# Tuning a minibinder against YtxJ

The target is the bacillithiol system redox-active protein YtxJ from Gemmatimonadota, or possibly one domain of it: MLRISSEADVDSALSQPLAILYKHSPICPTSGMAYEEMRSLHHLHGDVPVYVVDVVQARPLSRYIAERAGVVHASPQAIILRAGIPAWHASHFDIRAEVIARRLTLLKAETKVQEDSA

The starting binder has 68 residues: MLNMSIEDLIELIEDVIRSFRAIFRFFRRIRGNGPEDRRERRRILRSFRRHDRIMEYLFRELIRLLDA

Co-folded model of the target and the binder:
């Protein structure tokens, strides 16, 4: 998983055909579970970059993400981005590796159909 | 001392509070006392104990900034 700390890094994540922005808070009690779910997901779908923002150390970047992605801030929070557009998001106990993996599989299939139709 | 504005500190504390609210909702849904239920209660308890000193520190910093 890729730790990021700049607006340029967020813009890079938004430029990916498929990526996950993960807001991590080392001080939120739900973060330990969420982090383990994100590690499990990345193991299953290593081809999809996971960008990690520490919302304690990089609070302004967390605000930037909420503004650019158009997703209300939460921490922990995972946001699936497809071509820079939020396709799915969840926070706290809704951050589940199995759920995210299914969403990624569906989004990959949609992208392939779209490319074949063009 | 944290190197952040009072607004940043309030937002940080609000994040932590919302996270505890999520834990309390989850805890109320644990209805049994089987092995899985006990495991989930232990995970919640670890989260509380791990963050006890963090919350104390954050509240002290907020009080200090408001007294300034």

The binder lays two helices against a site made largely of target loops, including Ile27, Cys28, Pro29, Val56, His73, Ser75, His92 and Phe93. Target helices add Thr30, Met33, Arg59 and Arg63. All structures and binding effects here are computed, not measured.

Each mutant is built on and compared with the template, the best design so far. Residues belong to the binder unless marked as the target's.

## 1. D15Y, A22S, H51D, I54W

Q: Asp15 forms a salt bridge with target Arg59 and hydrogen-bonds to target His73 and Ser75. Ala22 meets target His92, His51 the target's Ile27–Pro29 loop, and Ile54 target Ile27. Is this mutant a predicted upgrade or downgrade?

A: A downgrade, with no reliable pose. Losing Asp15's charge or crowding the loop with tryptophan could be responsible.

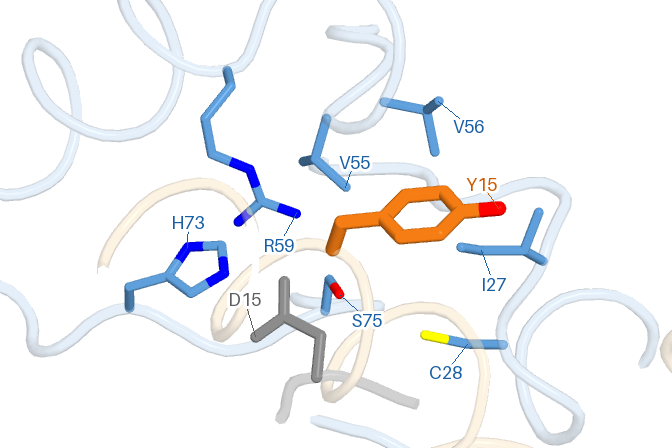
D15Y, overlaid on the template's pose near target Arg59, His73 and Ser75, with the old side chain gray, the new one orange and target residues blue. Dashes in these pictures mark polar contacts in a single prediction; a bond that most other predictions lack is treated as absent in the text.

## 2. E11S, F26H, R29G

Q: Glu11 pairs with target Arg63, Phe26 rests on target Phe93, and Arg29 has no steady partner. How do these replacements change predicted binding?

A: They boost it, and this mutant becomes the template. Ser11 hydrogen-bonds to target Arg59, His26 keeps a ring against target Phe93, and Gly29 makes no lasting contact. The new hydrogen bonding may help, but no replacement is isolated.

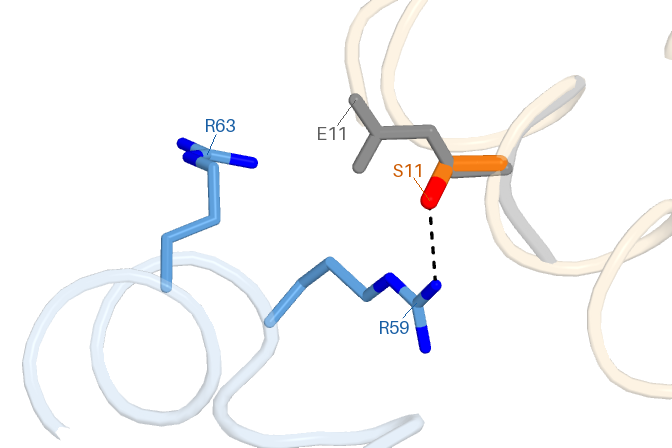
E11S beside target Arg59 and Arg63.

## 3. L12D, F20I

Q: Leu12 nestles against target Ile27, Val56 and Arg59, and Phe20 against target Pro29. Is the mutant predicted to bind more strongly?

A: No, far more weakly, and its placement is uncertain. Burying a charged aspartate against isoleucine and valine is probably costly, though F20I may contribute.

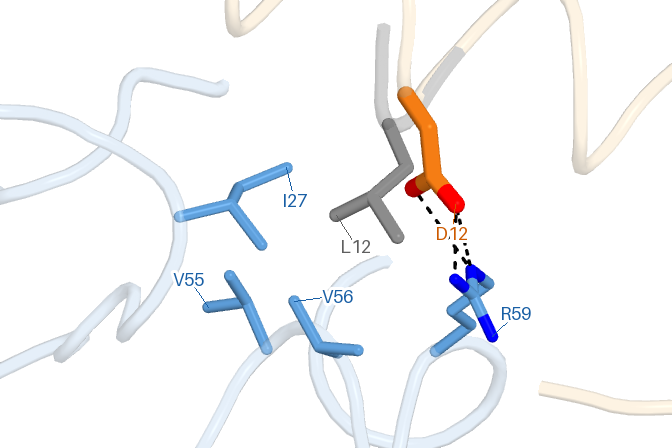
L12D near target Ile27, Val56 and Arg59.

## 4. S19T, I23G

Q: Ser19 touches target Cys28 and Pro29 and hydrogen-bonds to target Thr30. Ile23 covers target Pro29, Thr30 and Phe93. Should we expect these replacements to improve binding?

A: No, expect a decline. Thr19 shifts its hydrogen bonding to the backbone of target Ser75, and Gly23 only grazes target Phe93. Glycine likely leaves a hydrophobic gap and loosens the helix.

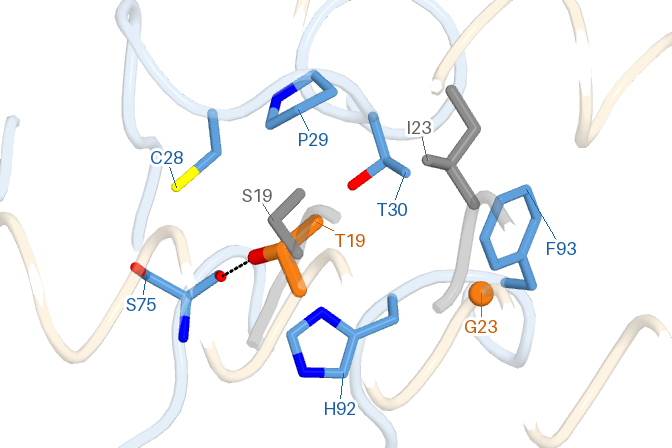
S19T and I23G near target Pro29, Thr30, Ser75 and Phe93.

## 5. D15T, I23L, E40K, R43Q

Q: Asp15 holds target Arg59, His73 and Ser75, and Ile23 covers target Pro29, Thr30 and Phe93. Arg43 lies on target Met33, which Glu40 brushes. Is predicted binding preserved, improved or reduced?

A: Greatly reduced, without a dependable pose. Threonine cannot form Asp15's salt bridge, a plausible cause among several.

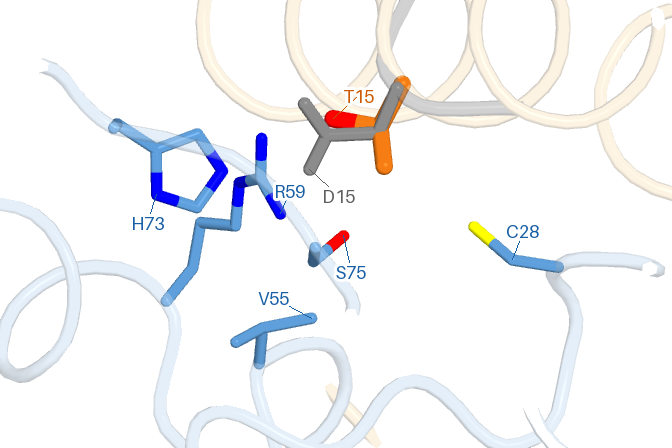
D15T, overlaid on the template's pose near target Arg59, His73 and Ser75.

## 6. S47L, R50E

Q: Ser47 hydrogen-bonds to the backbone of target Pro29, while Arg50 has no regular contact. Does the prediction make this an upgrade or a downgrade?

A: An upgrade, and the new template. Leu47 lightly touches target Pro29, Met33 and Phe93. Glu50 and Ile54 settle against that proline as Ser19 and Phe20 leave it. Nonpolar contact may suit this patch better than the lost hydrogen bond.

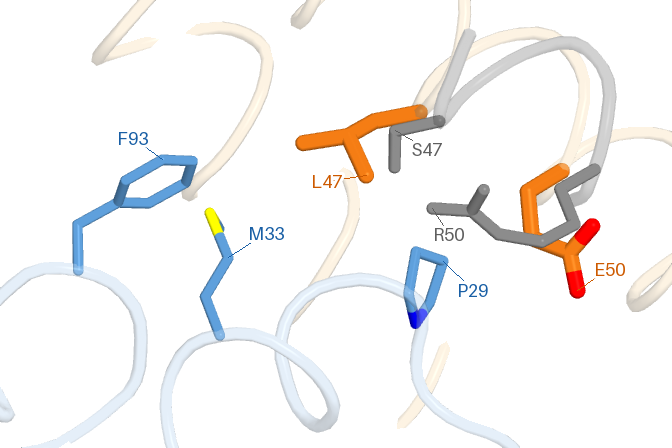
S47L and R50E near target Pro29, Met33 and Phe93, with the old binder overlaid on the new pose.

## 7. R18T, A22P, Y57R

Q: Arg18 skims target His73 and His92, Ala22 sits on target His92, and Tyr57 leans on target Ile27. What happens to computed binding?

A: It erodes sharply. Pro22 still meets target His92, but Thr18 and Arg57 find no steady partners, and Ser19 loses its hydrogen bond to target Thr30. A mid-helix proline probably distorts the backbone, and losing the tyrosine may add to the cost.

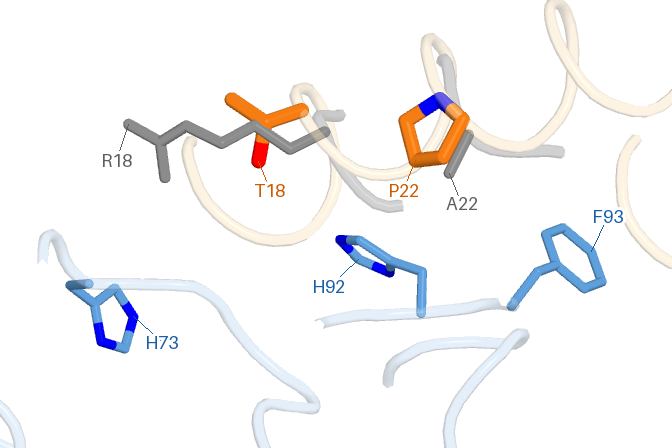
A22P and R18T near target His73, His92 and Phe93.

## 8. L12M, R43H

Q: Leu12 contacts target Ile27, Val56 and Arg59, and Arg43 lies along target Met33. Is tighter binding predicted?

A: No, it appears weaker. Met12 keeps target Ile27 and Val56 but loses Arg59, while the shorter His43 scarcely reaches target Met33. Leu58 also leaves target Ile27. Thinner packing at either position could explain the decline.

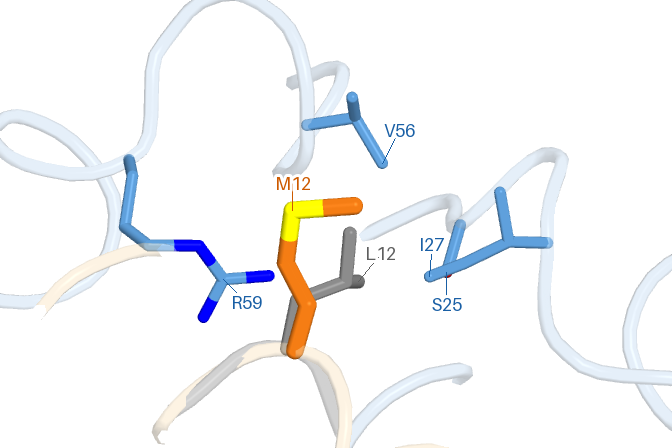
L12M near target Ile27, Val56 and Arg59.

## 9. S19E, I54V

Q: Ser19 touches target Cys28 and hydrogen-bonds to target Thr30. Ile54 spans target Ile27 and Pro29. If we introduce these replacements, should we expect improvement?

A: Yes, improvement is expected, and both enter the template. Glu19 lies against target Cys28, Pro29, Thr30 and His92, hydrogen-bonding to Thr30's side chain and backbone. Val54 keeps only target Ile27. Glutamate's reach probably fills this hollow better than serine does.

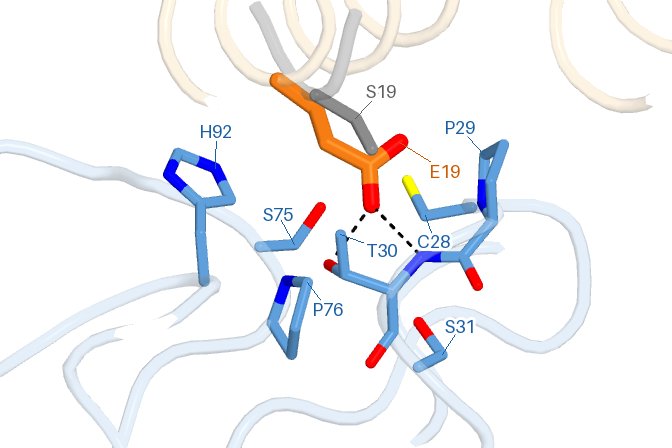
S19E among target Cys28, Pro29, Thr30 and His92.

## 10. D8R, H26K

Q: Asp8 touches target Arg59 and forms a salt bridge with target Arg63. His26 rests on target Phe93. Is modelled binding preserved, improved or reduced?

A: Reduced. Arg8 gives up the salt bridge for a hydrogen bond to the backbone of target Val56, while Lys26 stays on target Phe93. Losing an acid beside the target's arginines is the likelier cause.

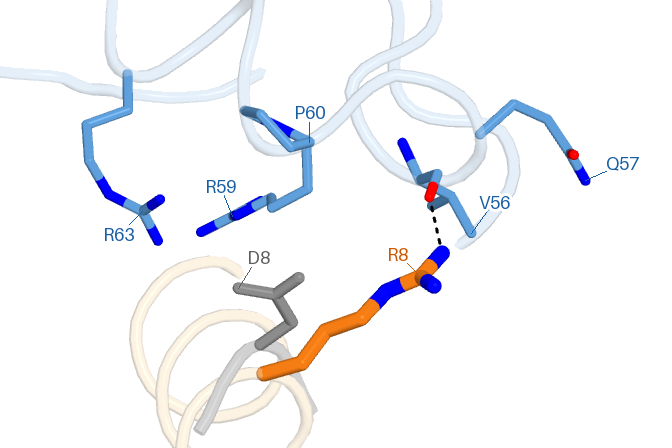
D8R near target Val56, Arg59 and Arg63.

## 11. L2I, D15S, E19A, A22D

Q: Leu2 grazes target Val56, and Ala22 meets target His92. Asp15 bonds to target Arg59, His73 and Ser75, and Glu19 to target Thr30. Is this a predicted upgrade or downgrade?

A: A large downgrade, with no trustworthy pose. Removing both acids presumably dismantles the polar center of the interface.

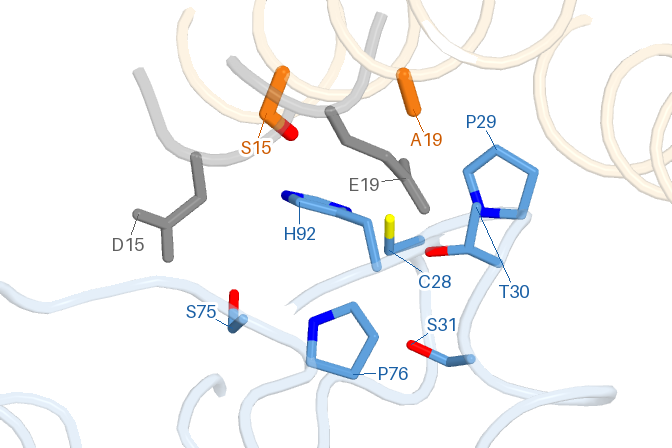
E19A and D15S near target Pro29, Thr30, Ser75 and His92.

## 12. E19A, A22N

Q: Glu19 fills the space by target Cys28, Pro29, Thr30 and His92, and Ala22 adjoins that histidine. How does this pair change predicted binding?

A: It erodes it. Ala19 makes only faint contacts and loses the hydrogen bonds to target Thr30, the likely cost. Asn22 stays on target His92. A pose survives, so E19A alone probably does not explain mutant 11's larger drop.

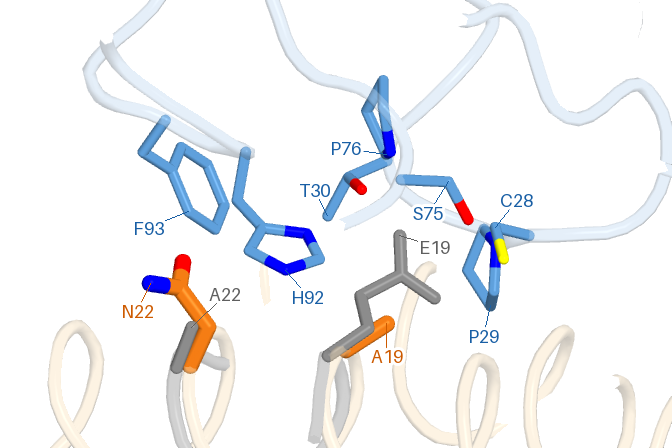
E19A and A22N near target Pro29, Thr30 and His92.

## 13. S11Q, E50N

Q: Ser11 hydrogen-bonds to target Arg59, and Glu50 sits against target Pro29. Is this mutant predicted to bind more strongly?

A: No, much more weakly. Gln11 rests on target Arg59 and hydrogen-bonds to target Arg63, Asn50 stays on target Pro29, and Leu58 leaves target Ile27. These modest shifts do not explain so large a fall.

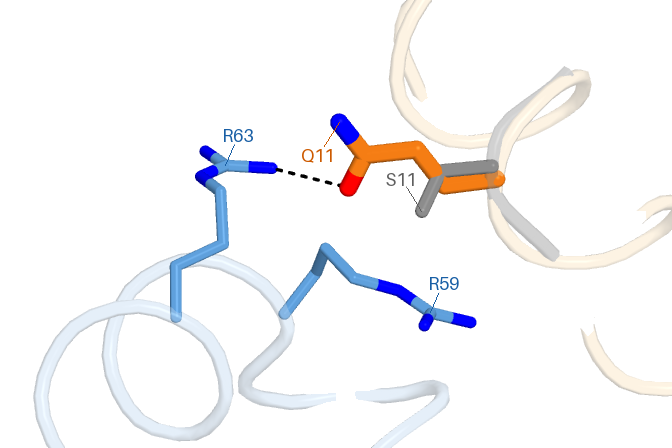
S11Q beside target Arg59 and Arg63.

## 14. S11E, R18A

Q: Ser11 bonds to target Arg59, and Arg18 lightly touches target His73 and His92. Should we expect a better binder?

A: No, expect no meaningful change, so the template stays. Glu11 lies on target Arg59 and regains the salt bridge with target Arg63, while Ala18 just brushes target His92. The salt bridge may simply offset serine's lost hydrogen bonding.

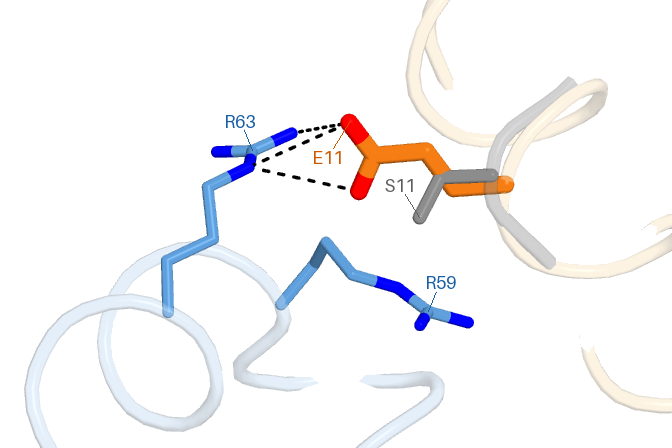
S11E beside target Arg59 and Arg63.

## 15. L12F, D15N

Q: Leu12 fits against target Ile27, Val56 and Arg59, and Asp15 links target Arg59, His73 and Ser75. Is predicted binding preserved, improved or reduced?

A: Severely reduced, and no convincing pose emerges. Asparagine has aspartate's shape without its charge, and phenylalanine may be too bulky here. Either could be decisive.

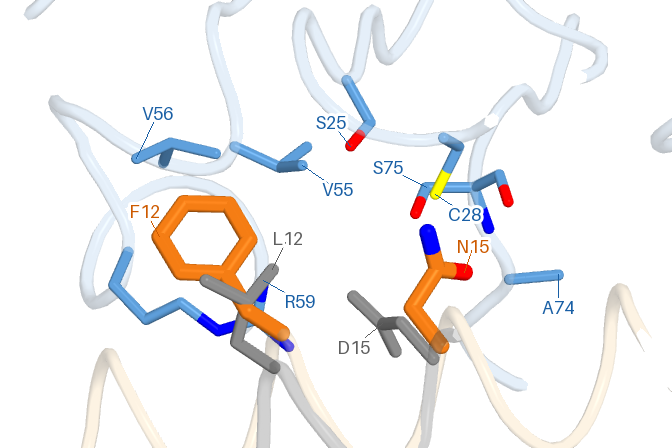
L12F and D15N, overlaid on the template's pose near target Val56, Arg59 and Ser75.

## 16. E7R, S11E, R18V, F24I

Q: Glu7 and Phe24 have no steady target partners, Ser11 bonds to target Arg59, and Arg18 skims target His73 and His92. Is this an upgrade or a downgrade in predicted binding?

A: An upgrade, which becomes the template. Glu11 pairs with target Arg63, and Arg7 lies against that same arginine despite their like charges. Val18 grazes target His92, and Ile24 stays clear. Mutant 14 gains nothing with S11E, so the other replacements probably matter, though the contacts do not show how.

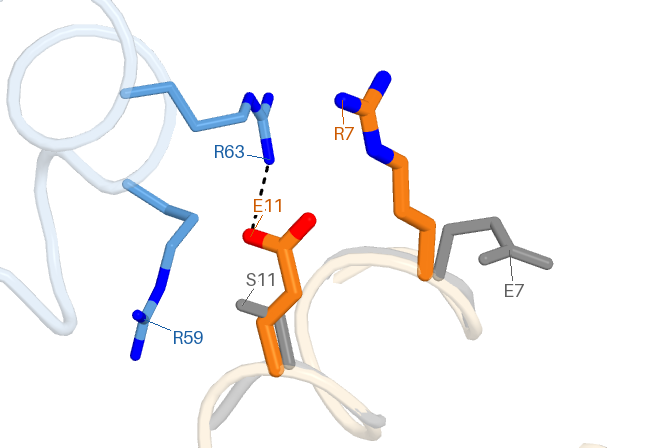
S11E and E7R beside target Arg59 and Arg63.

## 17. I44T, L45R

Q: Ile44 touches target Phe93, while Leu45 has no lasting target contact. What do these replacements do to predicted binding?

A: They leave it about as is, and the template stands. Neither Thr44 nor Arg45 holds a steady contact, which suggests that Ile44's packing is dispensable.

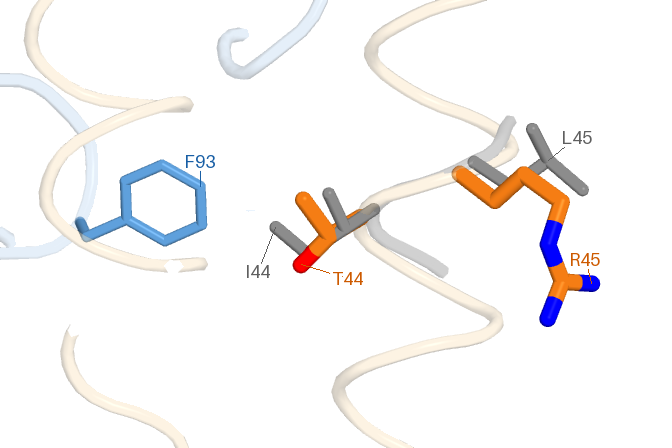
I44T and L45R with target Phe93.

## What this target wants

Mutant 16 is the best design overall, with a confidently modelled interface and far better predicted binding than the start. It carries E7R, R18V, S19E, F24I, F26H, R29G, S47L, R50E and I54V, with position 11 back at glutamate: MLNMSIRDLIELIEDVIVEFRAIIRHFRGIRGNGPEDRRERRRILRLFREHDRVMEYLFRELIRLLDA

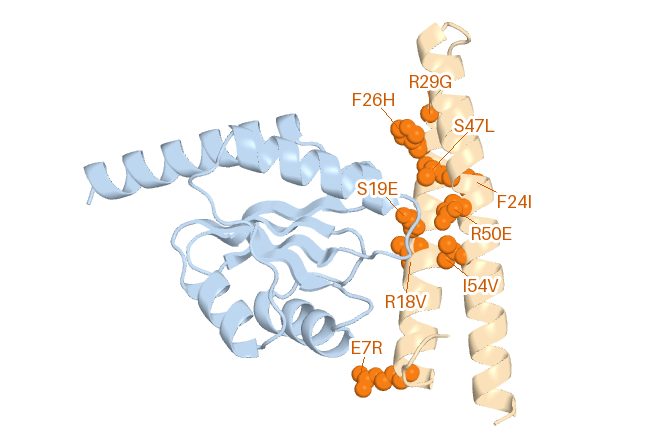
The final complex, with the target pale blue, the binder pale orange and side chains that differ from the start as orange spheres.

The predictions favor acids along the first helix: Asp15 for target Arg59, His73 and Ser75, Asp8 for target Arg63, and the longer Glu19 for target Thr30. Every mutant that replaces Asp15 loses a reliable pose, although each carries other replacements too. Position 11 accepts serine or glutamate.

Around these, the predictions favor moderately sized nonpolar side chains: Leu12 on target Ile27 and Val56, Ile23 and Leu47 by target Phe93, and Val54 on target Ile27. The best design also keeps a small Ala22 at target His92, His26 on target Phe93, Arg43 along target Met33 and Glu50 against target Pro29.

Because replacements always come in groups, the warnings are inferences. The predictions argue against removing the charge at 15, reversing it at 8, putting charge or extra bulk at 12, trimming 19 to alanine, and placing proline at 22 or glycine at 23.